Interviewer: The target is a HIT domain-containing protein: MSLISQRVELARQGANDKVICRMASGWAVMGDVQFLEGYCLLLPDPVVASLNDLDAQARATYLLDMARIGDALLEATGALRINYEILGNSEPELHCHIFPRYASEPEGKRRMPVWFYDWKTAPPYVEAEHGPLRQQLARILAGQL

The starting design is a 79-residue minibinder: YKIIISRRALRKIYKELSEDDRKEIYEFFEAVAEFFVKKNIKNALLIHNTEFGGKDYDFLINISYDEDEDEFYFRIYIL

In silico complex, binder last:
């Protein structure tokens, strides 16, 4: 079972402690690391291999849900911008990374894709620290749905 | 790798940015491409918002790899 499929299965069971909420297209979840506080993912449910495996209606819903999470991040944080990334090679199944971007980011990294950060030393998600934001995002997204 | 900037995006960059700022945005495109080639990321879609010349730009960057040509393509649009 792939990492994405495992996380979706845990979400279905109420056993994924990083879940923000169920969206129309899948699950909004907090990222495993929080070097950019508020980093989220949208995991499609059912799990598919790529964006292009979704039919037109499902794809439109997935893309809209990505943007809805971005809107919630802008409301909940001091982020200036939201960056969205779908990568085809690192995990075999569709997921979208959703990154809030901040004025406080280092000058050499502020303009660049987030992969220029050192992910190996990134602070992990910690429920005591990041849980309040996760819950706030859930409340915002419930009000939009 | 090859960087293909849409005609509309090229016109917008030329119209809105100084020569120095245009150099910066093209260097940014090159840096992104070099990183994704180095990491061997053959299929990706980025919606990347950042600032050049005091203006916000929403880039759509589509990364693909042509197996026959052994070539990475970076198609850049401004939304």
């Amino acid at each position: 079972m792939s990492l994405i499929s495992q996380r979706v299965e845990l979400a279905r069971q109420g056993a994924n402690d990083k879940v923000i909420c169920r969206m129309a297209s899948g699950w909004a979840v907090m990222g495993d690391v929080q070097f950019l506080e508020g980093y989220c993912l949208l995991l499609p449910d059912p799990v598919v291999a790529s964006l292009n495996d979704l039919d037109a209606q499902a794809r439109a819903t997935y893309l809209l849900d990505m943007a809805r999470i971005g809107d919630a991040l802008l409301e909940a944080t001091g982020a200036l911008r939201i960056n969205y990334e779908i990568l085809g090679n690192s995990e075999p199944e569709l997921h979208c990374h959703i990154f809030p971007r901040y004025a406080s980011e280092p000058e050499g990294k502020r303009r660049m894709p987030v992969w220029f950060y050192d992910w190996k030393t990134a602070p992990p998600y910690v429920e005591a620290e990041h849980g309040p934001l996760r819950q706030q995002l859930a409340r915002i997204l419930a009000g939009q749905l | 790798y090859k960087i293909i900037i849409s005609r509309r995006a090229l016109r917008k960059i030329y119209k809105e940015l100084s020569e120095d700022d245009r150099k910066e945005i093209y260097e940014f495109f090159e840096a992104v491409a070099e990183f994704f080639v180095k990491k061997n990321i053959k299929n990706a879609l980025l919606i990347h918002n950042t600032e050049f010349g005091g203006k916000d730009y929403d880039f759509l960057i589509n990364i693909s790899y042509d197996e026959d040509e052994d070539e990475f393509y970076f198609r850049i649009y401004i939304l």

How does it sit?

Designer: Its second strand pairs with the target's backbone at Tyr84 and Ile86, while its second helix covers target Met112, Pro113, Trp115 and Phe116. Binder Glu24 and Asp56 form salt bridges with target Arg111 and Arg81, respectively. Every structure, gain, loss and neutral result here is computed, not measured.

Interviewer: Each design mutates the parent, the best binder so far. Take arginine in place of Glu24, that Arg111 partner, and tyrosine in place of Phe28, which touches target Met112. A help, a hindrance, or neither?

Designer: A large predicted hindrance, with no reliable placement on the target. Arginine probably repels Arg111, though the tyrosine may contribute.

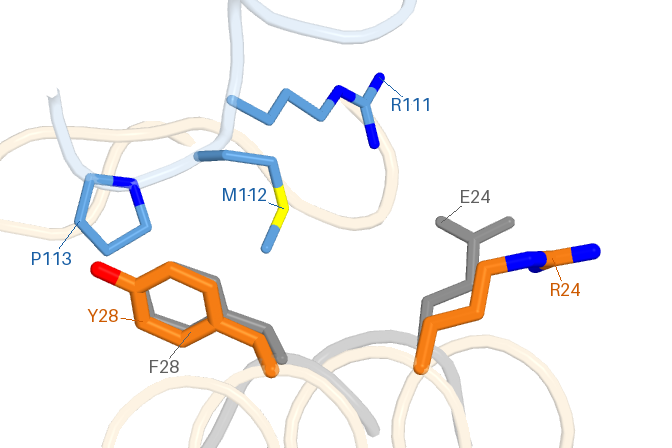
Arginine in place of Glu24 and tyrosine in place of Phe28, with old side chains gray, new ones orange, and target Arg111, Met112 and Pro113 blue. In every panel, a dashed line is a polar contact in that particular model; the text goes by what most predictions agree on, which may be fewer bonds.

Interviewer: What follows from leucine in place of Thr50, which touches target Arg111, and tryptophan in place of Asp58, which has no steady contact?

Designer: Predicted binding becomes much weaker, and the pose is uncertain. Leucine may suit the charged surroundings poorly.

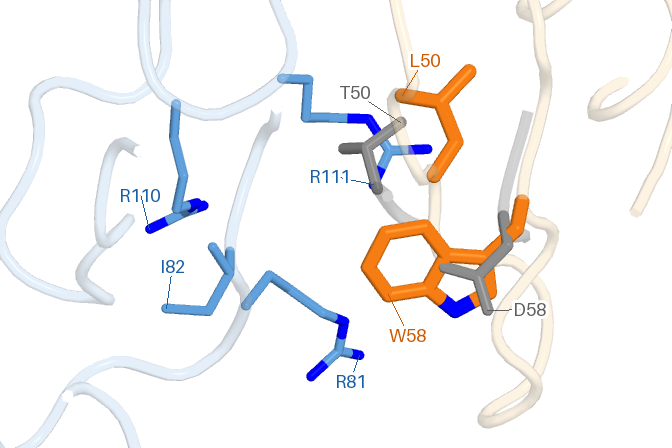
Leucine in place of Thr50 and tryptophan in place of Asp58, with target Arg81 and Arg111.

Interviewer: Would tryptophan in place of Phe28, against target Met112, and threonine in place of Asn49, hydrogen-bonded to target Arg81 and Asn83, hurt binding?

Designer: No, they're predicted to help, and this becomes the parent. Trp28 keeps Met112 and adds a hydrogen bond to target Arg111's backbone. Thr49 loses the Arg81 hydrogen bond but still touches it and keeps its backbone bond to Asn83. Binder Phe36 and Asn43 gain packing against target Pro113 and Gly88. Tryptophan's ring NH, which phenylalanine lacks, may explain the gain, but neither mutation is isolated.

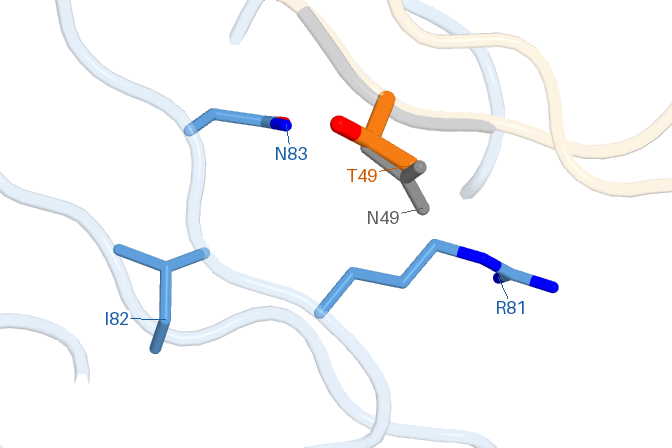
Threonine in place of Asn49, with target Arg81, Ile82 and Asn83.

Interviewer: Your verdict on glutamine in place of that Trp28, with threonine in place of Ile47, which pairs with and lies against target Tyr84?

Designer: A large hindrance in the predictions, with no dependable pose. Both trade hydrophobic bulk for polarity, probably loosening helix and strand together.

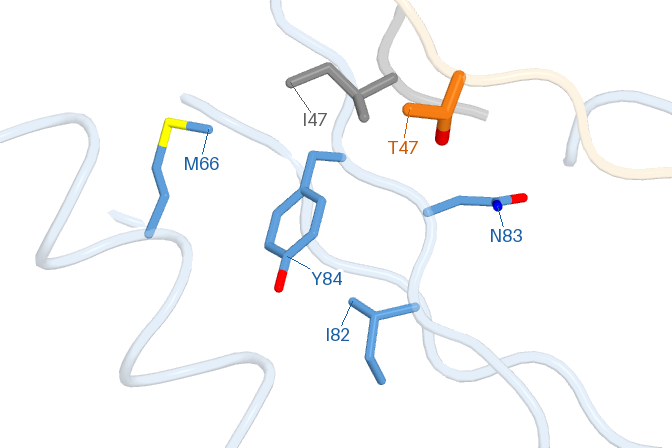
Threonine in place of Ile47, with target Met66 and Tyr84.

Interviewer: What comes of alanine in place of Phe35, against target Trp115 and Phe116, and arginine in place of Ala44, against target Leu87?

Designer: Modelled binding becomes much weaker. Arg44 keeps Leu87, reaches Trp115 and forms a salt bridge with target Glu85, but Ala35 retains only Phe116. The new contacts may not repay the missing ring.

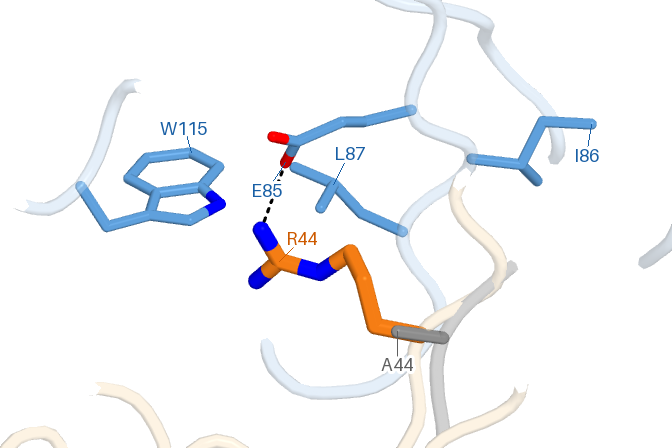
Arginine in place of Ala44, with target Glu85, Leu87 and Trp115.

Interviewer: Would it hurt to put glycine in place of Asn40, which grazes target Asn89, and threonine in place of Leu45, which pairs with and rests on target Ile86?

Designer: Yes, it's predicted to hurt. Thr45 keeps the backbone bond but loses the packing, and binder Asn43 stops nestling against target Gly88. A shorter side chain or a looser loop could be responsible.

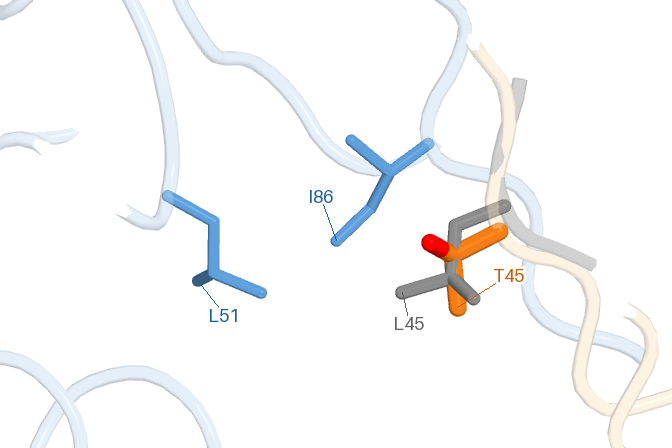
Threonine in place of Leu45, with target Leu51 and Ile86.

Interviewer: Consider isoleucine in place of Ala31, which brushes target Met112 and Phe116, and glutamate in place of Thr50, beside target Arg111. Help, hindrance, or neither?

Designer: A large computed hindrance. Ile31 meets Phe116 and Glu50 forms a salt bridge with Arg111, but binder His48 loses its bond to Arg111's backbone and its contact with target Pro113. The larger residues may displace that target loop.

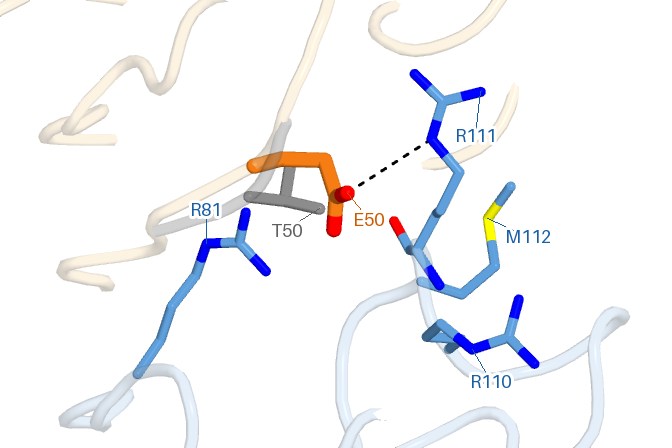
Glutamate in place of Thr50, with target Arg81 and Arg111.

Interviewer: What happens with arginine in place of Leu46, against target Glu85, and glutamine in place of Glu51, whose backbone bonds to target Arg111?

Designer: Expected binding becomes much weaker, with no settled pose. Despite the nearby acid, position 46 may be too enclosed for a charge.

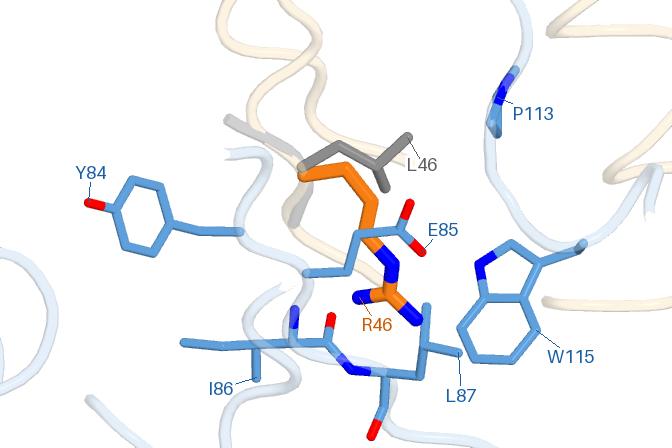
Arginine in place of Leu46, laid onto the parent's pose, with target Glu85, Pro113 and Trp115.

Interviewer: Would glycine in place of Leu46 and glutamate in place of Ile47, the residues against target Glu85 and Tyr84, hurt?

Designer: Yes, badly, the predictions say, and no trustworthy pose emerges. Removing two hydrophobic side chains and adding flexible glycine probably undermines the pairing strand.

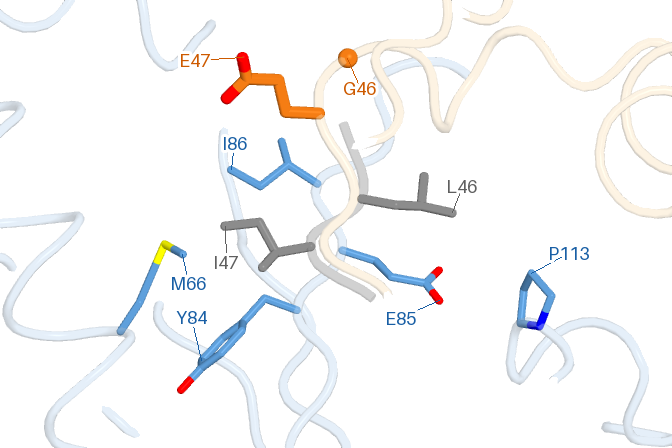
Glycine in place of Leu46 and glutamate in place of Ile47, laid onto the parent's pose, with target Tyr84 and Glu85.

Interviewer: Your verdict on glutamate in place of Leu46, again by target Glu85, and methionine in place of Phe52, which leans on target Arg111?

Designer: A large predicted hindrance, leaving the placement unclear. Repulsion from Glu85 is plausible, but designs with either charge at 46 fare poorly, suggesting a need for hydrophobicity.

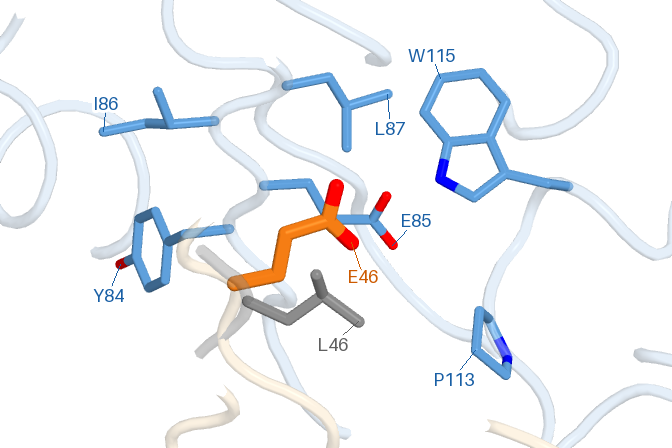
Glutamate in place of Leu46, laid onto the parent's pose, with target Glu85, Leu87 and Pro113.

Interviewer: What is the consequence of aspartate in place of Glu24, bridged to target Arg111, and methionine in place of Leu46, against target Glu85?

Designer: Essentially none for predicted binding, so the parent stays. Both contacts survive, though binder Leu45 loses its packing with target Ile86. Preserving charge at 24 and hydrophobicity at 46 seems sufficient.

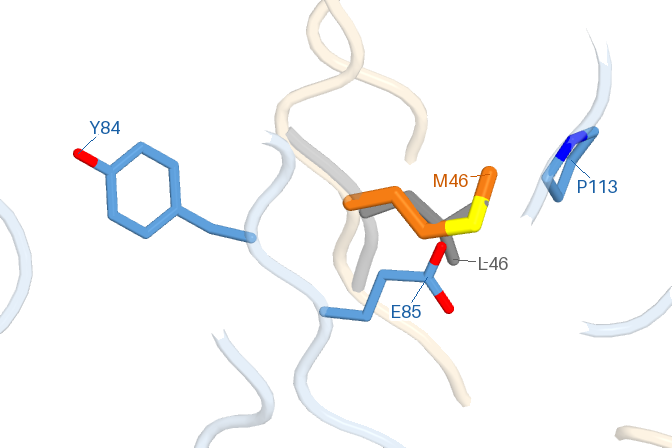
Methionine in place of Leu46, with target Tyr84, Glu85 and Pro113.

Interviewer: Binder His48 touches target Pro113 and hydrogen-bonds to Asn83 and Arg111's backbone. Would tryptophan in place of His48, with aspartate in place of Thr50 beside Arg111, hurt?

Designer: Yes, it's expected to hurt greatly, with no convincing pose. Tryptophan may be too bulky for histidine's polar niche, though aspartate could share the blame.

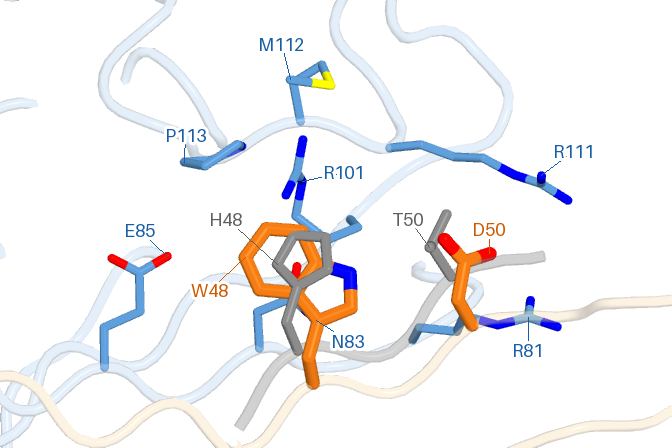
Tryptophan in place of His48 and aspartate in place of Thr50, with target Asn83, Arg111 and Pro113.

Interviewer: Take isoleucine in place of Phe35, against target Trp115 and Phe116, and histidine in place of Lys55, which has no lasting contact. Help, hindrance, or neither?

Designer: A predicted help, and both carry into the new parent. Ile35 keeps both aromatic partners, and His55 makes no steady contact. Binder Glu51 gains a salt bridge with target Arg111, while Leu45 loses packing against target Ile86. Isoleucine may fit more comfortably while reaching further than alanine, but the credit can't be divided.

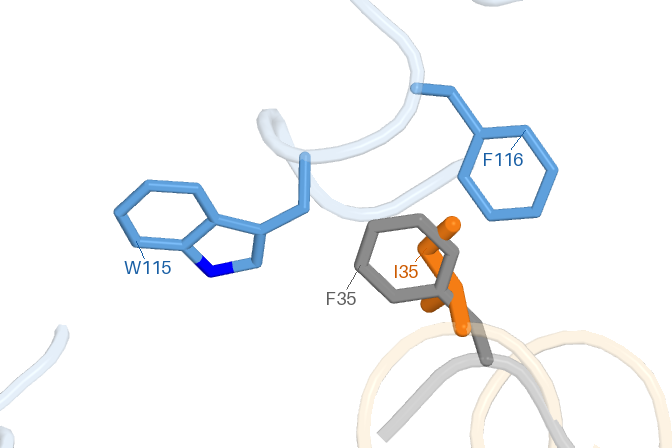
Isoleucine in place of Phe35, with target Trp115 and Phe116.

Interviewer: What follows from lysine in place of Tyr14 and asparagine in place of Ser18, where neither original steadily touches the target?

Designer: Computed binding is about unchanged, and the parent stays. The replacements also lie away from the target, which probably explains it.

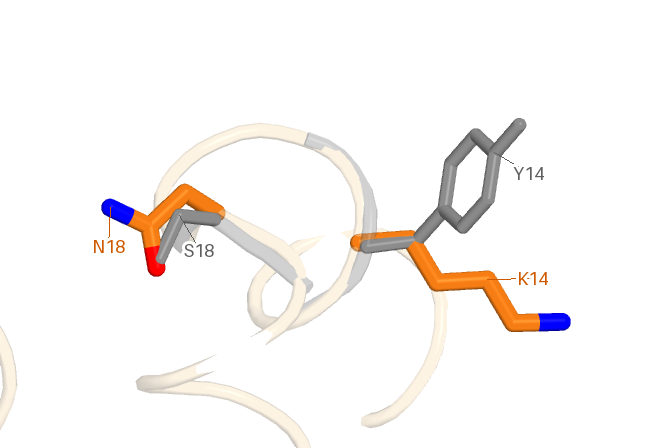
Lysine in place of Tyr14 and asparagine in place of Ser18, with no target residue close enough to draw.

Interviewer: Would it hurt to have methionine in place of Ala31, skimming target Met112 and Phe116, and tryptophan in place of His48, bonded to target Asn83 and Arg111?

Designer: Yes, the predicted loss is large and the pose unresolved. Trp48 appears in two poor designs with different companions, strengthening the suspicion that it doesn't fit.

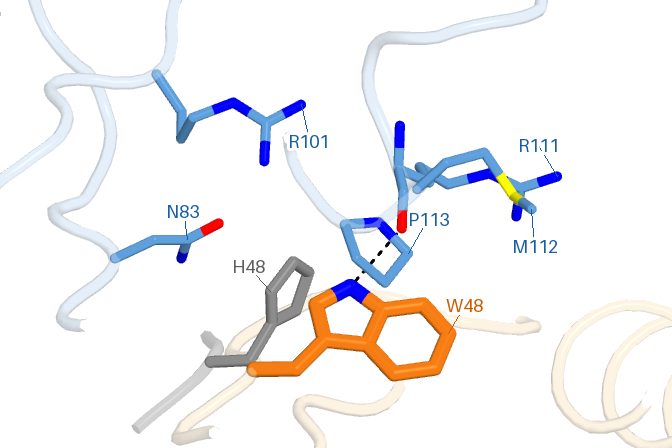
Tryptophan in place of His48, with target Asn83, Arg111 and Pro113.

Interviewer: Your verdict on isoleucine in place of Lys39, just reaching target Trp115, and methionine in place of Phe52, against target Arg111?

Designer: A hindrance, as modelled. Ile39 settles against Trp115 and Met52 keeps Arg111, but binder Ile41 loses Trp115. Binder His48 trades its hydrogen bonds with target Asn83 and Arg111 for one with Glu85. That rearrangement may outweigh the added packing.

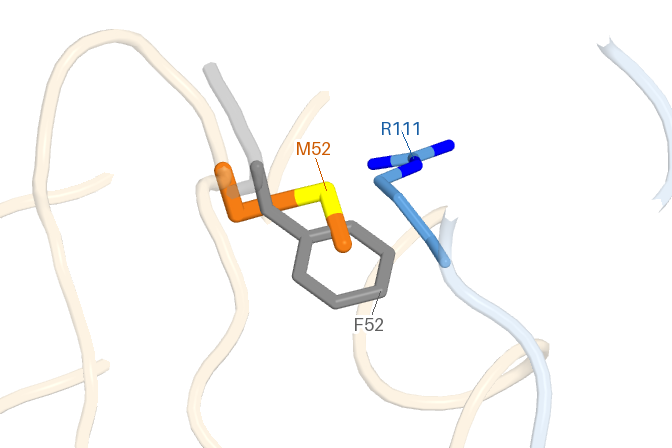
Methionine in place of Phe52, with target Arg111.

Interviewer: What comes of leucine in place of Phe36, against target Pro113 and Trp115, and aspartate in place of Glu51, bridged to target Arg111?

Designer: Predicted binding becomes much weaker. Asp51 keeps its Arg111 bonds and adds a salt bridge with target Arg81, but Leu36 loses Pro113 and binder Ile35 loses Trp115. Extra charge pairing apparently doesn't offset thinner hydrophobic cover.

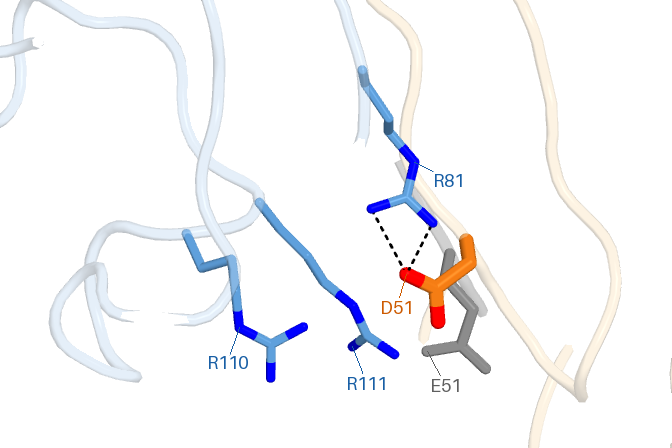
Aspartate in place of Glu51, with target Arg81 and Arg111.

Interviewer: Would lysine in place of Ala44, against target Leu87, and isoleucine in place of Leu45, backbone-paired with target Ile86, hurt?

Designer: Yes, that's predicted to hurt. Ile45 keeps the pairing, while Lys44 gives up Leu87 for a salt bridge with target Glu85. As with arginine, a long charged side chain may suit position 44 poorly, though neither appears alone.

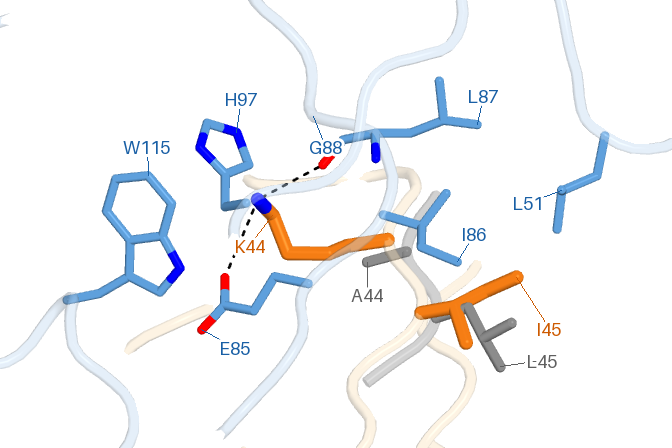
Lysine in place of Ala44 and isoleucine in place of Leu45, with target Glu85, Ile86 and Leu87.

Interviewer: Consider arginine in place of Lys15 and tryptophan in place of Asp58, both positions without steady target contact. Help, hindrance, or neither?

Designer: A predicted help, and this becomes the parent. Neither new residue steadily touches the target, so the contacts don't explain it. It does suggest that Leu50 was the trouble in the earlier design containing Trp58.

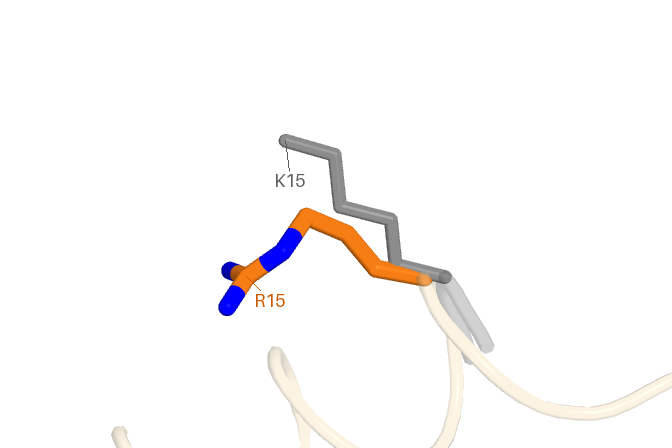
Arginine in place of Lys15, with no target residue close enough to draw.

Interviewer: Which design is best overall?

Designer: That one: YKIIISRRALRKIYRELSEDDRKEIYEWFEAVAEIFVKKNIKNALLIHTTEFGGHDYWFLINISYDEDEDEFYFRIYIL

It carries Arg15, Trp28, Ile35, Thr49, His55 and Trp58. It is predicted to be far better than the start, with a confidently modelled interface.

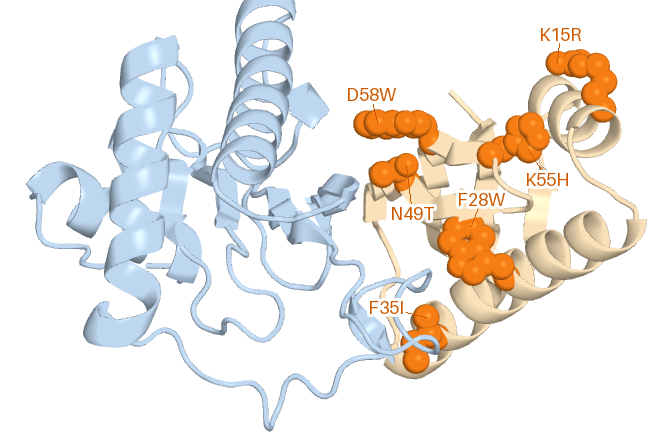
The whole final complex, with the target pale blue, the binder pale orange and side chains that differ from the start as orange spheres.

Interviewer: What does this target want from a binder?

Designer: The mutations come in pairs, so single-position preferences are inferences. The predictions favor a strand paired with target Tyr84 and Ile86, carrying leucine at 45, leucine or methionine at 46 and isoleucine at 47. They favor histidine at 48, linking target Asn83 to the Arg111 loop, followed by compact threonines.

On the binder's helix, they favor tryptophan at 28, isoleucine at 35 and phenylalanine at 36, covering target Met112, Pro113, Trp115 and Phe116. Around target Arg111, they favor an acid at 24, glutamate at 51 and phenylalanine at 52.

They disfavor bulk at 31 or 48, positive charge at 24 or 44, either charge at 46, leucine or an acid at 50, and new salt bridges that come with lost packing or lost His48 hydrogen bonds.